User: The target is a VOC family virulence protein from Pseudomonadota.

Target sequence: MFKILGLDHLVLRVRQPARMLDFYCRILGCSLERKKSDIGLYQLRAGEQLIDLVDIRGPLGGDGEVPDQCKANMDHFCLKIDPFDTDELCTYLALNGVIFEAPVMRYGAEGEGLSVYLFDPEGNQIELKGVV

Starting antibody Fv, numbered sequentially along each chain: VH: EVQLQQSGPELVQPGASVKISCKTSGYSFDALVIHWVKQSHGKSLEWIGGISTKLVVKSYKQSFKDKATLTVDKSSSTAYMELNSLTSEDSAVYYCATLGFQYWGQGTLVTVSA VL: DILLTQSPAILSVSPGERVSFSCRASQSVDFFLHWFQQRINGSPRLLIEYAWFLISGIPSRFSGSGSGTDFTLTINSVESEDIADYYCQQLKTLPLTFGSGTKLEIK

Computed backbone of the complex, before any changes:
Amino acid sequence: MFKILGLDHLVLRVRQPARMLDFYCRILGCSLERKKSDIGLYQLRAGEQLIDLVDIRGPLGGDGEVPDQCKANMDHFCLKIDPFDTDELCTYLALNGVIFEAPVMRYGAEGEGLSVYLFDPEGNQIELKGVV
Amino acid sequence: EVQLQQSGPELVQPGASVKISCKTSGYSFDALVIHWVKQSHGKSLEWIGGISTKLVVKSYKQSFKDKATLTVDKSSSTAYMELNSLTSEDSAVYYCATLGFQYWGQGTLVTVSA
Amino acid sequence: DILLTQSPAILSVSPGERVSFSCRASQSVDFFLHWFQQRINGSPRLLIEYAWFLISGIPSRFSGSGSGTDFTLTINSVESEDIADYYCQQLKTLPLTFGSGTKLEIK
Repeated sequence: MFKILGLDHLVLRVRQPARMLDFYCRILGCSLERKKSDIGLYQLRAGEQLIDLVDIRGPLGGDGEVPDQCKANMDHFCLKIDPFDTDELCTYLALNGVIFEAPVMRYGAEGEGLSVYLFDPEGNQIELKGVV
Repeated sequence: EVQLQQSGPELVQPGASVKISCKTSGYSFDALVIHWVKQSHGKSLEWIGGISTKLVVKSYKQSFKDKATLTVDKSSSTAYMELNSLTSEDSAVYYCATLGFQYWGQGTLVTVSA
Repeated sequence: DILLTQSPAILSVSPGERVSFSCRASQSVDFFLHWFQQRINGSPRLLIEYAWFLISGIPSRFSGSGSGTDFTLTINSVESEDIADYYCQQLKTLPLTFGSGTKLEIK
């Protein structure tokens, strides 16, 4: 009947859109593809996908409640990156004040590869994984 | 509340060195990147470099690479900038800043006597 | 290095007037541009981060606009306490750079 072709986008509810835009765009290299400030929506190009940021205080943000980090349903998400050089990546993240964990081998959609886990300014965990 | 407290003014002779301190409070020191900025009299601001406090990783503007040395002391939550081989061109106010330049020290005046 | 050109060097206006400060980048900095106020004998004070976002505690008469290479800081009704130098800063590319500044004078 139908076939899943991949993830199209994900949506993050954010309290600090300026901080989150800095993290995903300046630090991680997403591009701001669309900005709809009147509804608090920022759509970020991440390779073939989008990462949407929705300001919790705007019309799309629901009741404005801050996510409970101890009860989060989504543990993390993973972005594929190229190139992946462990020392260069960790140096870059450190200079940008990003909290990250030591590189580790992980299995993903392309198989085994090195990953670095890090946190965005609002405590969401992100995995950066090298292409195989 | 995040605060950056810098060391007091310095009057020094050409060829000497000076070490400026920037003591932080109100935020976890290990989560900071400390930037240093020069402002010469009547002129704009110039970025010197930055230092991550956790891994002690440094970045410098090329023109300051041989002039400035950035260090940290985690036990005192203090960042330092040492300026060497001072000339009259180094006379300026020097600032530390952190958290995306939202918080700044009060500035340290360095005067290199002719 | 990305050059930030601020114009004019001096703005002289009456209280209550609308004033705009221009910052032009030598290449695109996307939206990674900050605006600062520096009063005499004071440290720089961040007003606007990332082109558009007003810092908490900054009066709402301040606003920022633009992206790419052309940026504007606006004060919609100037007050005497706004006498200061104003600087833009780009954060896209190392080395980080600041504009030459615009001095605001109140007649």

Every structure and binding effect discussed here is computed, not measured.

What does L:L91->N do in the first step?

Advisor: L:L91, in CDR-L3, only grazes the target's R26. With asparagine, the design ranks about the same. The new side chain rests against R26, apparently to little benefit, and the starting design stays.

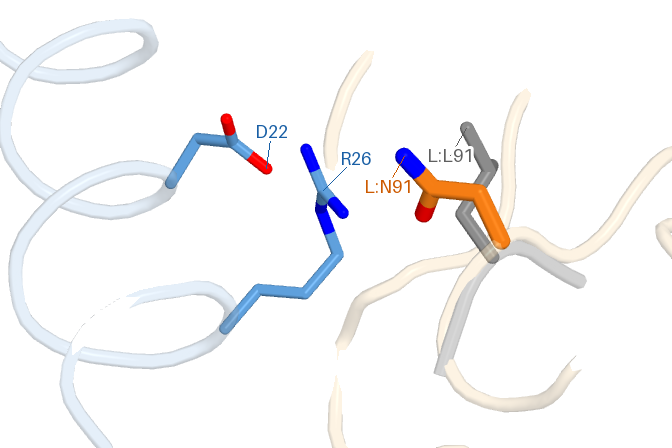
L:L91->N beside target D22 and R26, with the old side chain gray, the new one orange and target residues blue. The close-ups each come from a single predicted structure, whose polar contacts are dashed; some don't hold up in repeat predictions, and the text doesn't count them.

User: What about L:L91->Y?

Advisor: This replaces the same lightly touching leucine with an aromatic ring. Predicted affinity is essentially unchanged. Tyrosine also lies against target R26, so extra bulk seems tolerated but unrewarded, and it is not kept.

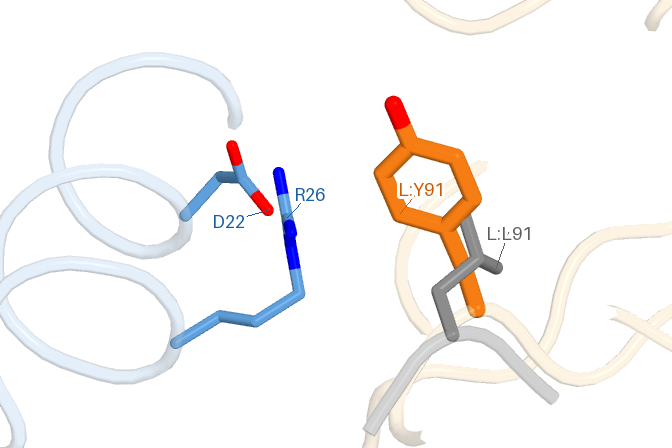
L:L91->Y with target D22 and R26.

User: And L:F53->R + L:L91->E?

Advisor: L:F53, in CDR-L2, sits against target P17, A18, L21 and Y42, while L:L91 brushes R26. The pair is predicted to bind far more weakly and is dropped. No reliable pose emerges, so the new contacts are unknown. Putting a charge on a largely nonpolar patch is a plausible cause, but the two substitutions cannot be separated.

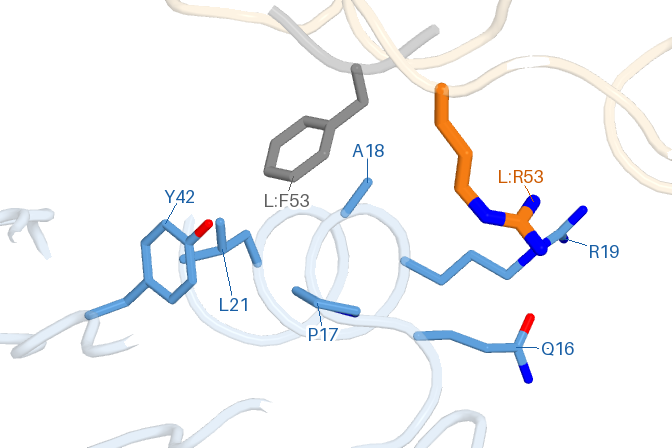
L:F53->R among target P17, A18, L21 and Y42.

User: What happens with H:Q102->D?

Advisor: H:Q102, in CDR-H3, just reaches target R19. The substitution is predicted to improve binding and joins the best design so far. Aspartate forms a salt bridge with R19, which likely explains the gain. Elsewhere, H:S52 picks up a hydrogen bond to the target's A94 backbone and contact with L95, and H:L99 meets N96.

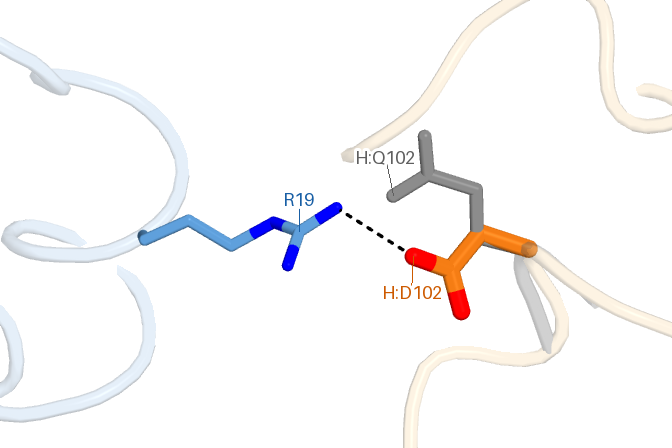
H:Q102->D next to target R19.

User: How does H:A31->R fare?

Advisor: H:A31, in CDR-H1, skims target G97 and I99. The prediction puts arginine about level with it. The longer side chain leans on I99, but the hydrogen bond from H:S52 to A94 disappears, perhaps offsetting that contact. Alanine stays.

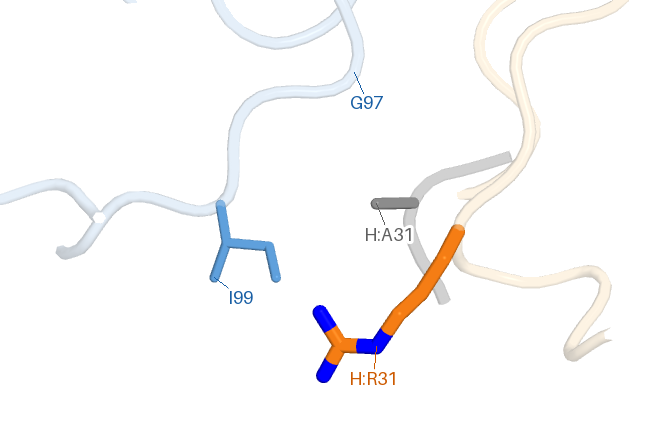
H:A31->R with target G97 and I99.

User: What does L:W52->Q do?

Advisor: L:W52, in CDR-L2, lies across target L32 and K35. The variant is predicted to bind more weakly and is set aside. Glutamine hydrogen-bonds to K35 but leaves L32. An exposed hydrogen bond probably cannot replace a broad ring covering both the leucine and the lysine's carbon chain.

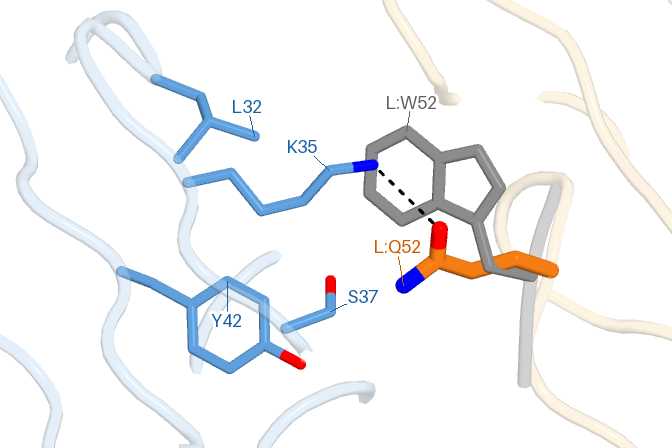
L:W52->Q near target L32, K35, S37 and Y42.

User: And H:G100->Y?

Advisor: H:G100, in CDR-H3, has no lasting contact with the target. Predicted affinity rises, and tyrosine is carried forward alongside H:D102. Its ring packs against target R19. Aromatic faces pair well with arginine, so it likely adds useful contact where glycine offers no side chain.

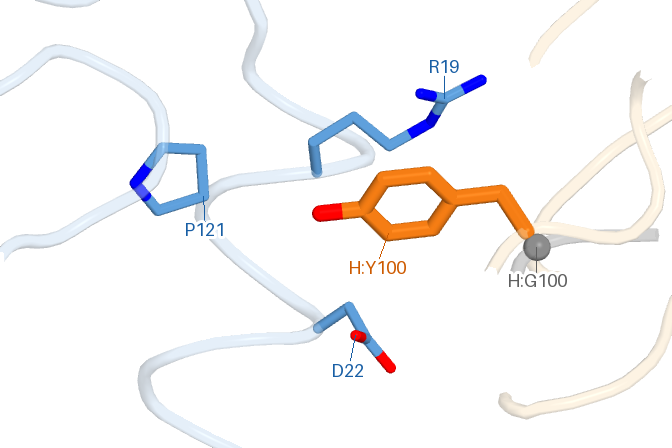
H:G100->Y with target R19, D22 and P121.

User: What comes of L:L91->I in this background?

Advisor: The leucine still has only a glancing contact with target R26. Its branched isomer makes no clear difference to the ranking and is not adopted. Isoleucine settles against R26, and H:D30 reaches target I99, but neither contact appears to matter much.

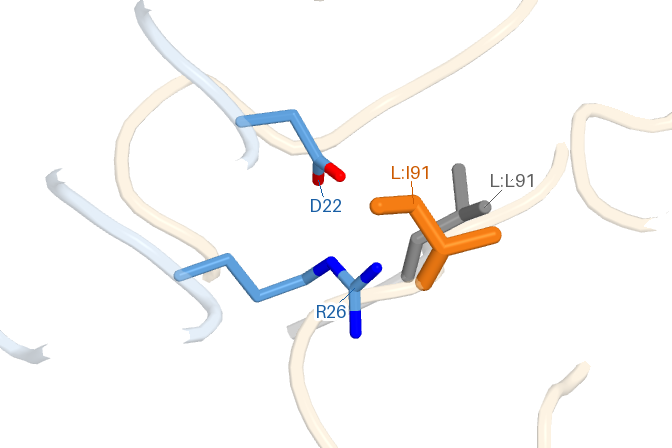
L:L91->I beside target D22 and R26.

User: How about H:L55->F?

Advisor: H:L55, in CDR-H2, nestles against target C90, A94 and F100. Predicted binding holds roughly steady, so leucine stays. The ring keeps A94 and F100, and H:V57 gains A94. However, H:S52 loses its hydrogen bond and its contact with L95, and H:K54 leaves F100. The loop seems to trade contacts without a net gain.

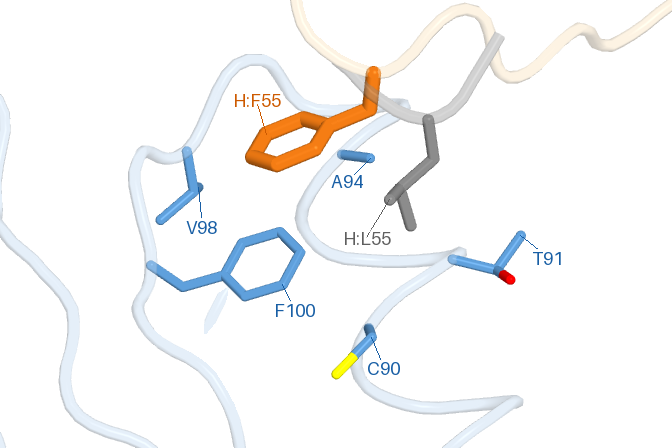
H:L55->F near target C90, A94 and F100.

User: What about H:L99->K?

Advisor: H:L99, in CDR-H3, rests on target N96. The design comes out neither ahead nor behind in the prediction. Lysine hydrogen-bonds to the G97 backbone and H:V57 gains A94, while H:S52 loses packing against A94 and L95 and H:K54 leaves F100. These shifts may cancel, and the substitution is not kept.

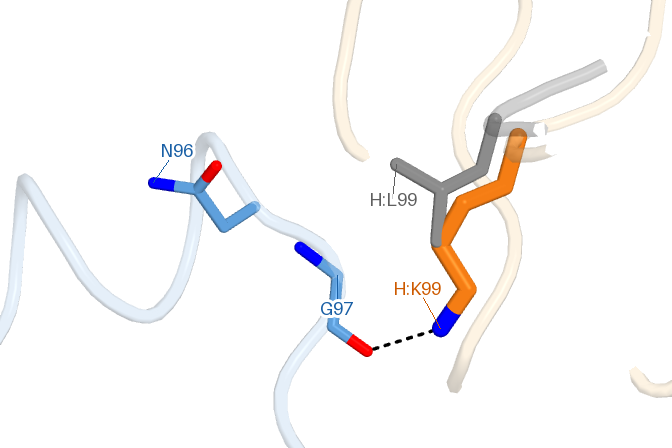
H:L99->K with target N96 and G97.

User: What does H:S52->F + L:E49->I do?

Advisor: H:S52, in CDR-H2, touches target A94 and L95 and hydrogen-bonds to the A94 backbone. The framework residue L:E49 contacts A18 and forms a salt bridge with R19. The variant ranks far lower and is discarded. Phenylalanine meets A94 and G97 without the hydrogen bond, isoleucine only brushes A18, and H:K54 and H:L55 lose contacts. Losing either polar interaction could be costly, and this step cannot say which matters more.

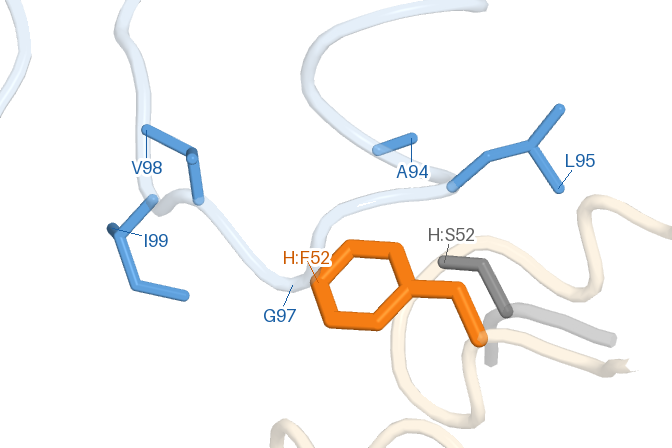
H:S52->F with target A94, L95 and G97.

User: And H:V33->A + H:S52->R?

Advisor: H:V33, in CDR-H1, lightly touches the target from A94 to G97, and H:S52 has its hydrogen bond to A94. Predicted affinity falls sharply, so neither substitution is kept. Alanine makes no stable contact, while arginine bonds to the L95 backbone and lies along N96 and G97. L:F32 gains D22, but H:K54, H:L55 and H:S59 each lose contact. The long arginine may displace CDR-H2, though the smaller residue at H:33 could contribute.

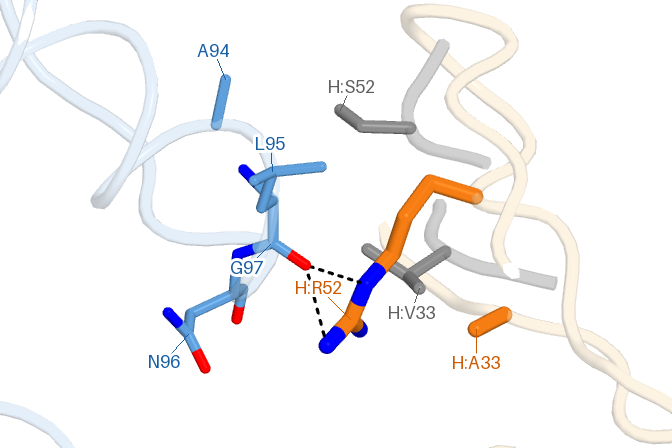
H:V33->A + H:S52->R along target A94, L95, N96 and G97.

User: What happens with H:Y100->D?

Advisor: The tyrosine lies against target R19. Replacing it is predicted to impair binding, so it stays. Aspartate still touches R19 and even forms a salt bridge, but it also sits close to the target's D22. Repulsion between the two acids, along with loss of the ring, probably outweighs the new bridge.

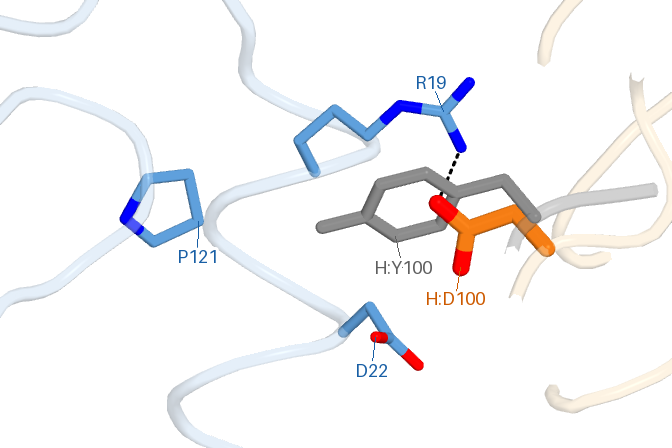
H:Y100->D with target R19, D22 and P121.

User: How does L:F32->V + L:L91->G fare?

Advisor: L:F32, in CDR-L1, covers target C25 and R26, and L:L91 grazes R26. This design comes out far behind in the prediction and is dropped. Both new residues hardly reach R26, and the C25 contact is gone. Since L:91 tolerates several side chains, the lost ring is the likelier cause, although glycine there is untested alone.

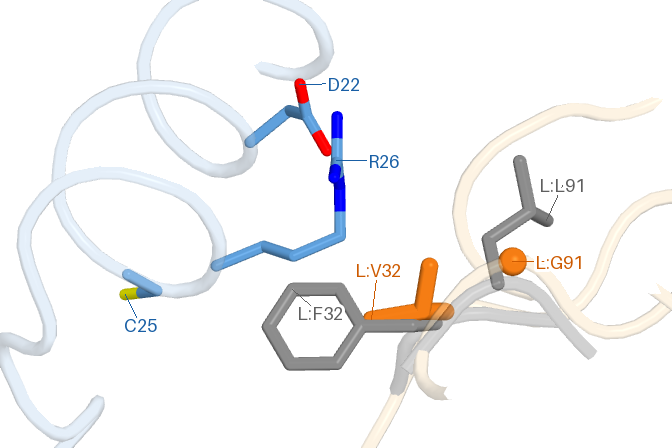
L:F32->V + L:L91->G near target D22, C25 and R26.

User: What about H:S52->M + H:Y100->D?

Advisor: The serine holds target A94 and L95, and the tyrosine rests on R19. The combination is predicted to bind much more weakly and is not kept. The pose is too uncertain to read contacts from. The drop exceeds that for H:Y100->D alone, suggesting that methionine adds a cost, perhaps through its bulk and its inability to replace serine's hydrogen bond.

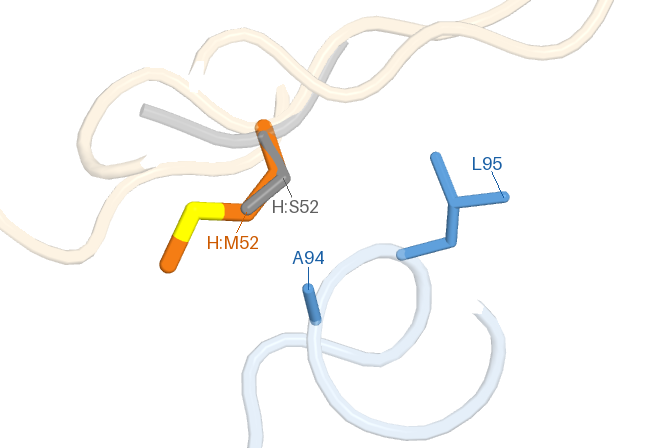
H:S52->M beside target A94 and L95.

User: And H:S52->N + H:V56->A?

Advisor: H:S52 bonds to the target's A94 backbone and touches L95, while H:V56, also in CDR-H2, makes no consistent contact. The pair ranks higher and becomes the best design so far. Asparagine keeps the hydrogen bond and packing at A94, and alanine stays off the target. H:D30 gains a salt bridge with R19, H:L32 meets G97 and H:V57 meets A94, while H:K54 and H:L55 give up contacts. A small repositioning of the heavy chain may explain the gain, but neither substitution can be credited alone.

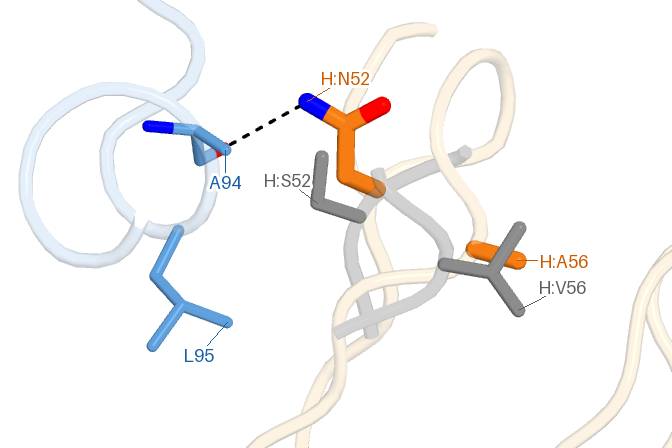
H:S52->N + H:V56->A with target A94 and L95.

User: Which design is best overall?

Advisor: It is the one carrying H:S52->N + H:V56->A + H:G100->Y + H:Q102->D. It is predicted to bind far more tightly than the starting design, and its modelled interface is confident.

Final sequence: VH: EVQLQQSGPELVQPGASVKISCKTSGYSFDALVIHWVKQSHGKSLEWIGGINTKLAVKSYKQSFKDKATLTVDKSSSTAYMELNSLTSEDSAVYYCATLYFDYWGQGTLVTVSA VL: DILLTQSPAILSVSPGERVSFSCRASQSVDFFLHWFQQRINGSPRLLIEYAWFLISGIPSRFSGSGSGTDFTLTINSVESEDIADYYCQQLKTLPLTFGSGTKLEIK

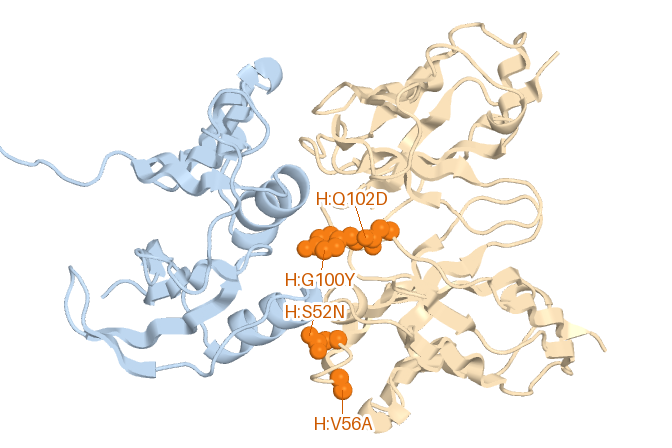
The final complex, with the target pale blue, the binder pale orange and side chains that differ from the start as orange spheres.

User: What does this target want from a binder?

Advisor: The predictions favor surrounding target R19 with acids at H:D102, H:D30 and L:E49, plus an aromatic ring at H:Y100. Placement matters, since an acid at H:100, close to target D22, ranks lower than the ring.

They also favor keeping the light chain's aromatics on the target's P17 to R26 helix and the neighboring strands. L:F31 covers L21, C25 and L32, L:F32 covers C25 and R26, and L:Y50 hydrogen-bonds to D22. L:W52 spans L32 and K35, and L:F53 meets P17, A18, L21 and Y42. Of these rings, only L:W52 is tested alone.

At the target's A94 and L95, the preference appears to be a small polar residue at H:52 that bonds to the backbone, with H:L55, H:V57 and H:S59 packing nearby. Every design with a long or bulky residue at H:52 ranks far lower, though each carries a second substitution.

The predictions therefore argue against bulk at H:52, acid near target D22, and replacing the light chain's contacting rings with small or polar side chains. The single substitutions tried at L:91, H:31, H:55 and H:99 change predicted binding little, even when they add a contact.